Substitutions in a nanobody against NADH-quinone oxidoreductase subunit C

The target was NADH-quinone oxidoreductase subunit C from a Nitrososphaeria archaeon: MSEVWISKFYELKDVKISKEKNRIMIETSPDKIVETCRFITTKLGIHHLVTITGIDEGEKICIIYHFWGQHNFVNILVRIEKTNPRINSITNVVPGAIFYEAEVHDMLGVIFEGNSLMEGRLLLPDTYPSDLPPPLRKEANPEEIRRRMGLE

The starting nanobody and first reference, numbered sequentially along its chain: QVQLQESGGGLVQAGGSLRLSCAASGSINRDNDMGWYRQAPGKEREFVATIDWDGDPVYADSVKGRFTISRDNAKNTVYLQMNSLKPEDTAVYYCAVFRKVGNVIDLGHPYWGQGTQVTVSS

Here is the predicted structure of the unmutated complex.
């Protein structure tokens, strides 16, 4: 194991970091997401964004950016307020994030500031009622969604 | 609550050596990594080295092979032996104590010392 590689993570500020074998977890604040992704890609040379996942945790939405490179998984985790679910898009640093961000937007209602797809829907049909919660939020009711969309 | 006091800084010629010490007061236990950061004028604070309770160190690339971190758990003291010093090592060196829960290190809320000046003349 190269200790030189691990030491570069101690250059990050205001983060919680852990490593278990080849999996590195970095928890940072939402306002640091672009900066952290830039560090991962430019300083560590980890360029491949595998996916972005989102989880409704009740009071917060957890967003996890899954990177791969240099034989390591690097996961960046942020938590945002569910009642004002906004975060800067990373598309200026990682252009390939554009559709992953749009998926999280559709399913959880997160606004990625700077992503050009935030005005539309990627996965949800146009007939999804705008007064219902996004479908992966905890308050979503599958039976009411089905009834409102005419699926019985 | 942890309070930190650095010592051992000073003026030294290039190629020389210095040993920094940082004594911690308050509660230090197996969950607390200790380390050193440095800040040159006009630059951001940068990582130098850390050491966990078991004595396992991590070093920045720029100091590896020249600096050695160690700790004395009985005295709650961390040391940084700096050999083969270069003018670019000139900085204020800060002691840090990090909380560690399991394998998670909180880099956002360390306890910091007041710093000690290290000046390496050419």

All structures and binding effects described here were computed, not measured.

Design 1. We begin in the nanobody's CDR3 with p.Leu107Phe. Leu107 lay against the target's Tyr10, Val15 and Ile17 and made a backbone hydrogen bond with Val15. The predicted call was reduced binding. The variant could not be placed reliably; perhaps the rigid ring fitted this hydrophobic patch poorly.

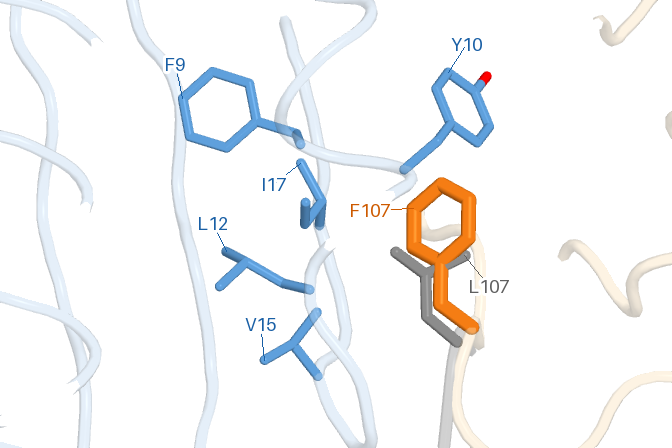
p.Leu107Phe with target Tyr10, Val15 and Ile17; the old side chain is gray, the new one orange and the target's residues blue. The close-ups each come from a single predicted structure, whose polar contacts are dashed; the text follows the consensus of the predictions, so the two can differ.

Design 2. Next door came p.Gly108Lys, replacing a glycine whose backbone hydrogen-bonded to target Val15. This variant was predicted to bind less avidly than the reference. Its position on the target was uncertain, leaving the cause open.

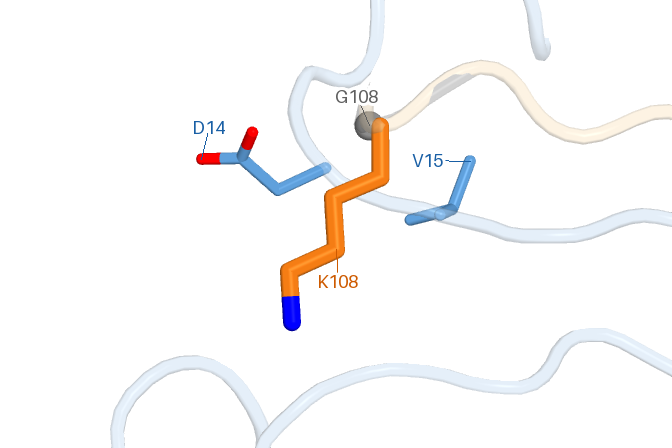
p.Gly108Lys with target Asp14 and Val15.

Design 3. With p.Leu107Lys, a charged side chain replaced the leucine touching target Tyr10, Val15 and Ile17. Predicted binding deteriorated sharply. No dependable binding mode emerged, but placing a charge among nonpolar groups is usually costly.

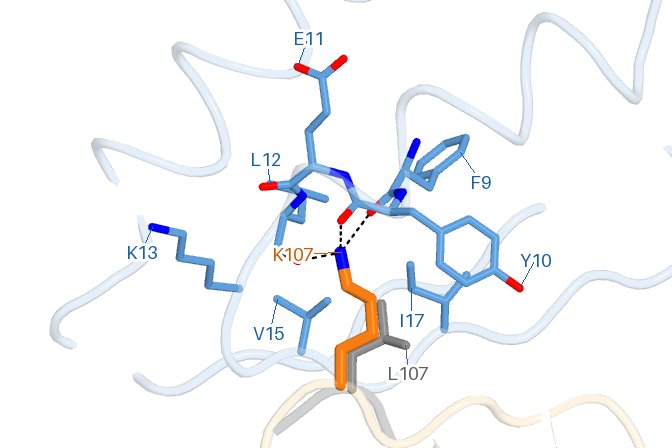
p.Leu107Lys with target Tyr10, Val15, Ile17 and neighbors.

Design 4. In CDR1, p.Asp33Ile replaced an aspartate that only grazed target Tyr10. For modelled binding, the substitution was harmful. The resulting complex was ill-defined, and so faint an original contact did little to explain the loss.

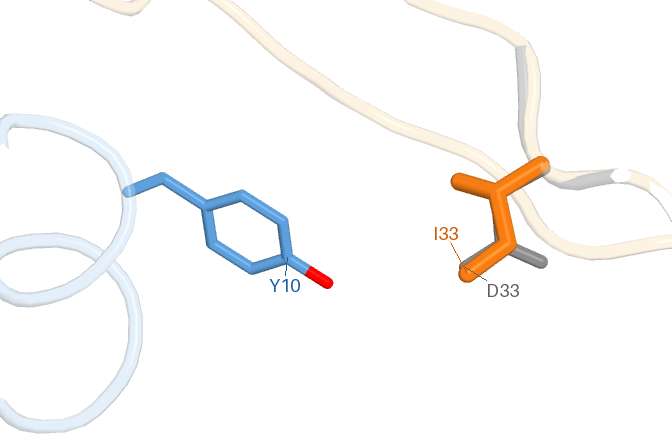
p.Asp33Ile laid onto the reference's pose, with target Tyr10.

Design 5. In CDR2, p.Tyr59Leu replaced a residue that hydrogen-bonded to target Ser7 through its backbone. With it applied, predicted binding was enhanced, and this design became the reference. Leu59 kept the same bond, which needs no particular side chain, so the contacts did not account for the gain.

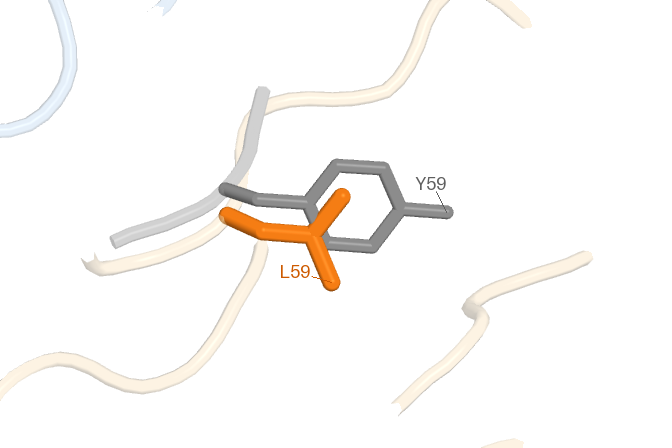
p.Tyr59Leu, with no target residue near enough to be drawn.

Design 6. Back in CDR3, p.Asp106Trp replaced an aspartate resting against target Lys16. Introducing it lowered predicted binding greatly. The model found no convincing arrangement; losing a small acidic group beside the lysine may have mattered.

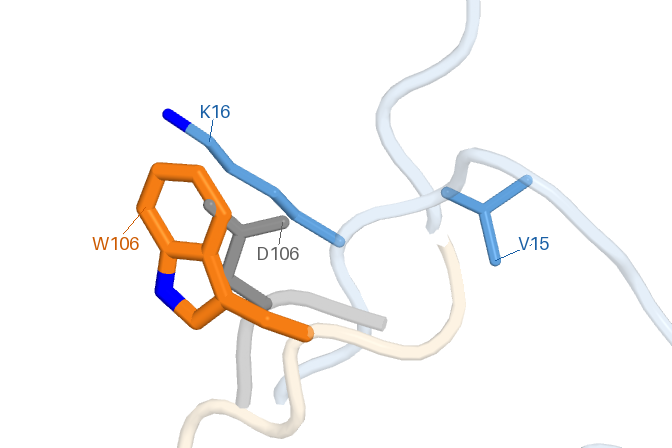
p.Asp106Trp with target Val15 and Lys16.

Design 7. Then came p.Ile105Arg. Ile105 leaned on target Tyr10 and paired its backbone with that of Ile17, in a target strand. The prediction was for reduced binding. Placement was unreliable, though a long, charged side chain plausibly made a poor replacement for a compact hydrophobic one.

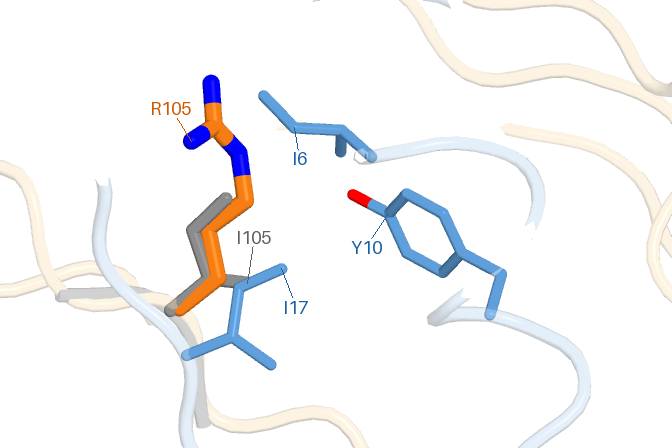
p.Ile105Arg with target Ile6, Tyr10 and Ile17.

Design 8. The substitution p.Asp106Glu lengthened the side chain touching target Lys16 by one carbon and kept its charge. The variant was expected to bind far less avidly than the reference. It gave no trustworthy complex, but the result suggested that charge was insufficient and aspartate's short reach mattered.

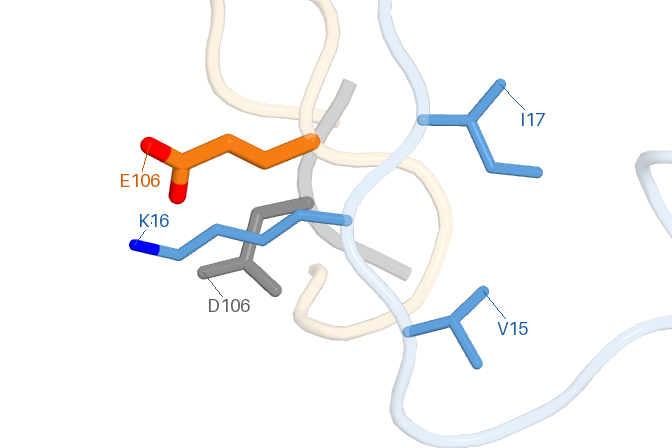
p.Asp106Glu with target Val15, Lys16 and Ile17.

Design 9. With p.Gly108Asn, a small amide replaced a glycine that, in the current reference, only brushed target Asp14 and Val15. Computed binding deteriorated markedly. The nanobody's placement was doubtful, and no structural explanation was available.

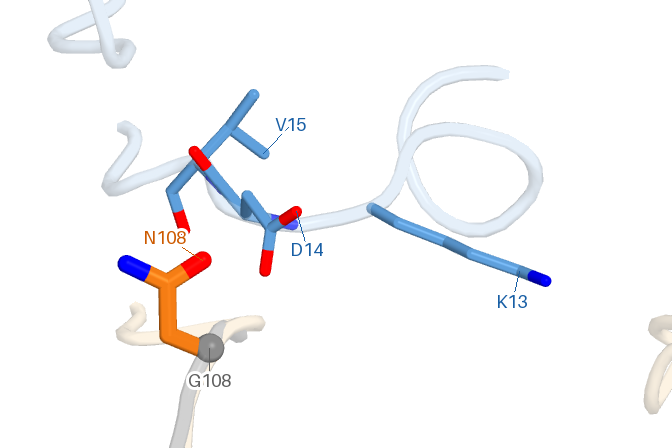
p.Gly108Asn with target Lys13, Asp14 and Val15.

Design 10. At that same glycine, in light contact with target Asp14 and Val15, came p.Gly108Arg. For predicted binding it was highly beneficial, and the design, which retained Leu59, became the reference. Arg108 lay along target Asp14, Val15 and Lys16, despite sharing the lysine's charge. The nanobody's Phe98 gained contact with target Tyr10, while Leu107 lost touch with Ile17. Since lysine and asparagine had both fared worse than glycine, the gain probably owed something to arginine's reach combined with its broad, flat guanidinium group.

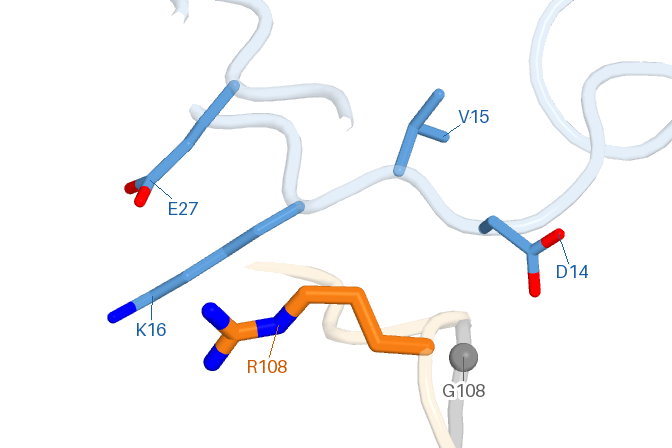
p.Gly108Arg with target Asp14, Val15, Lys16 and Glu27.

Design 11. Next was p.Leu107Gln, at the leucine now touching target Tyr10 and Val15. With it applied, modelled binding was reduced. Gln107 kept the backbone bond with Val15 and hydrogen-bonded to the backbone of target Leu12. The nanobody's Asp33 and Arg45 gained hydrogen bonds to target Tyr10 and Lys13, respectively, but Arg108 lost contact with Asp14. The added polar bonds apparently did not repay the loss of leucine's hydrophobic packing.

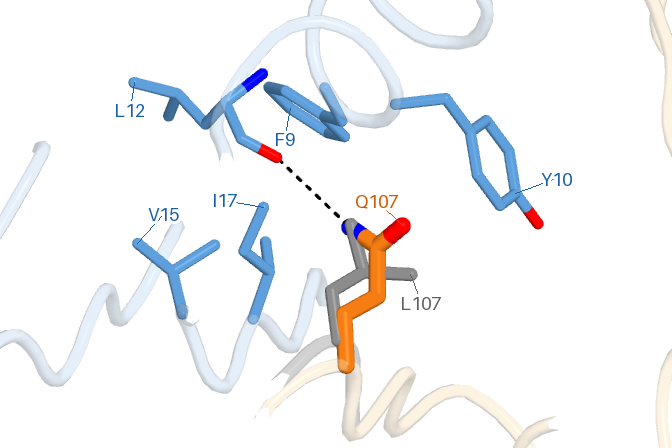
p.Leu107Gln with target Tyr10, Leu12, Val15 and neighbors.

Design 12. The substitution p.Arg108Lys kept the positive charge of the residue lying along target Asp14, Val15 and Lys16. Introducing it lowered predicted binding steeply. The complex could not be modelled with confidence, but the outcome again pointed to the guanidinium group rather than charge alone.

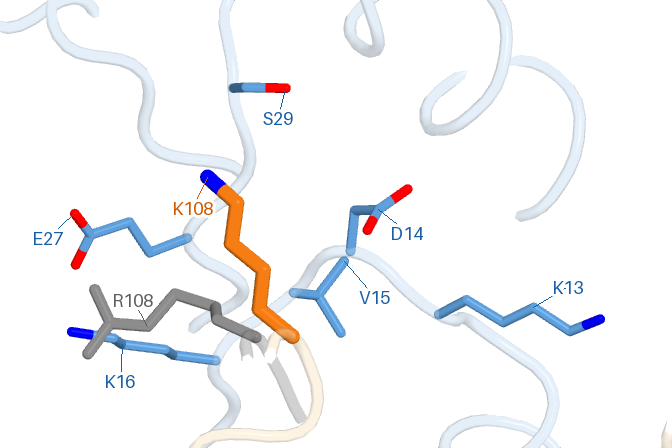
p.Arg108Lys with target Asp14, Val15, Lys16 and neighbors.

Design 13. Earlier in CDR3, p.Val104Ile enlarged a valine that touched target Lys16 and Ser18. The predicted call was essentially no change in binding, and the reference stood. Ile104 kept the contact with Lys16 but not Ser18, suggesting that this position had some latitude between similar branched side chains.

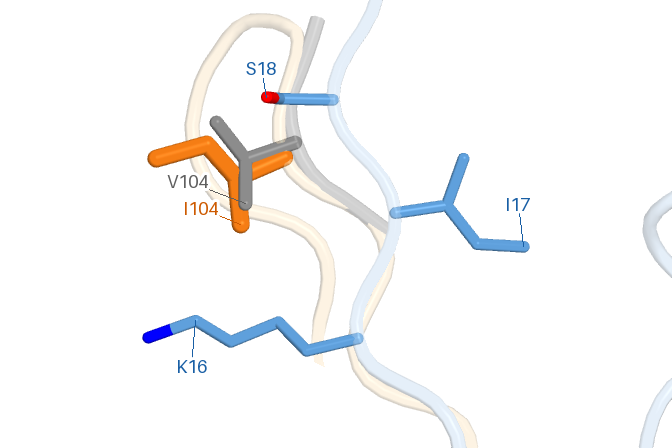
p.Val104Ile with target Lys16, Ile17 and Ser18.

Design 14. With p.Leu107Ile, the leucine against target Tyr10 and Val15 gave way to its isomer. The variant was predicted to bind much less avidly than the reference. Ile107 retained those contacts and the backbone bond, and also reached target Phe9 and Ile17. The nanobody's Asp33 gained packing and a hydrogen bond with Tyr10, and Ile105 met target Ile6, but Val58 lost both Ile6 and Tyr10. Branching nearer the backbone may have shifted how the nanobody sat on the target's helix, at a cost the extra contacts did not cover.

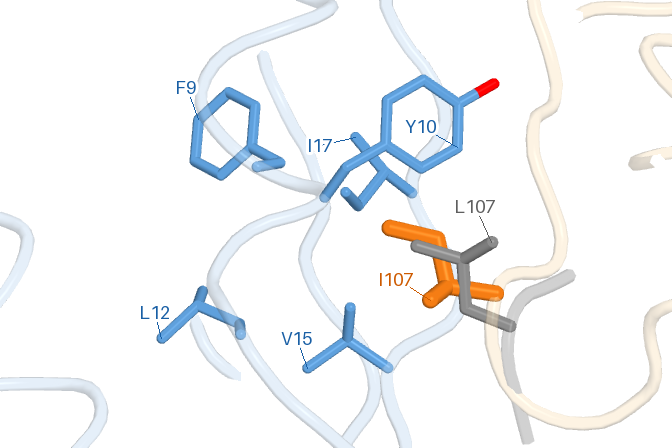
p.Leu107Ile with target Phe9, Tyr10, Val15 and Ile17.

Design 15. The substitution p.Asp106Tyr put an aromatic ring in place of the aspartate beside target Lys16. Predicted binding deteriorated severely. No reliable geometry emerged, but, as with tryptophan and glutamate, a side chain larger than aspartate seemed ill-suited here.

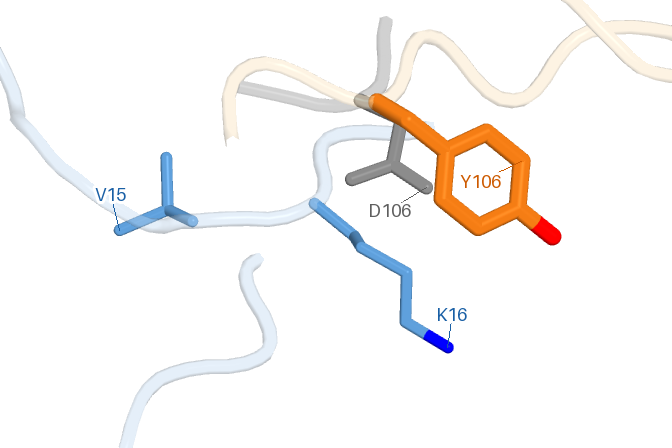
p.Asp106Tyr with target Val15 and Lys16.

Design 16. With p.Ile105Phe, a ring replaced the isoleucine that touched target Tyr10 and shared backbone hydrogen bonding with Ile17. For computed binding, this was very harmful. Phe105 kept both interactions and added packing against Ile17, while Arg108 gained a backbone bond with target Val15. These contacts did not explain the loss, although arginine's result also fitted a preference for a compact side chain.

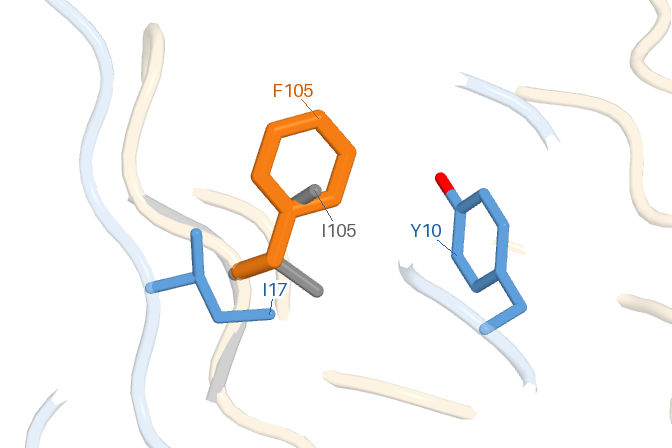
p.Ile105Phe with target Tyr10 and Ile17.

The best design overall was design 10, carrying p.Tyr59Leu+p.Gly108Arg. It was predicted to bind far better than the starting nanobody, with moderate confidence in the modelled interface.

Its sequence: QVQLQESGGGLVQAGGSLRLSCAASGSINRDNDMGWYRQAPGKEREFVATIDWDGDPVLADSVKGRFTISRDNAKNTVYLQMNSLKPEDTAVYYCAVFRKVGNVIDLRHPYWGQGTQVTVSS

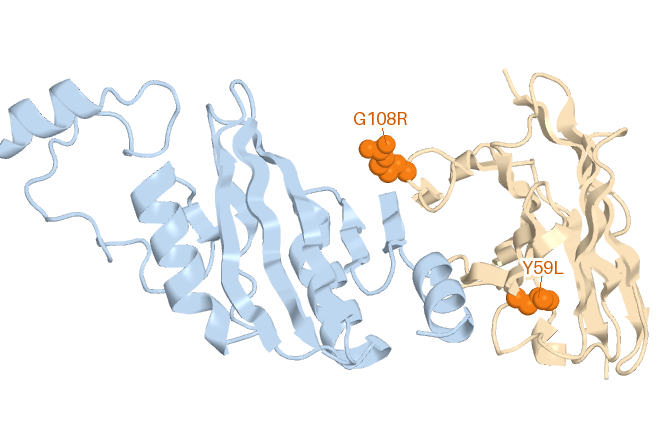
The whole final complex, with the target pale blue, the nanobody pale orange and the side chains of p.Tyr59Leu+p.Gly108Arg as orange spheres.

What, then, did this target want? The predictions favored a binder that surrounded Tyr10 in the target's helix, here with Phe47, Thr50, Val58, Phe98, Ile105 and Leu107, plus a hydrogen bond from Tyr37 to that tyrosine's backbone. CDR3 also ran along the target's adjoining loop and strand, with Leu107, Ile105 and Asn103 hydrogen-bonding to the backbones of Val15, Ile17 and Lys19, respectively.

On the nanobody, the predictions favored compact, hydrophobic isoleucine at 105, short, acidic aspartate at 106, leucine specifically at 107 and arginine at 108. They also preferred leucine to tyrosine at 59 and aspartate to isoleucine at 33, while 104 accepted valine or isoleucine. They argued against aromatic rings at 105 to 107, positive charge at 105 or 107, glutamine at 107, and lysine or asparagine at 108. Even the conservative swaps at 106, 107 and 108 carried large predicted costs, so exact side-chain shape appeared to matter more than chemical similarity or additional contacts.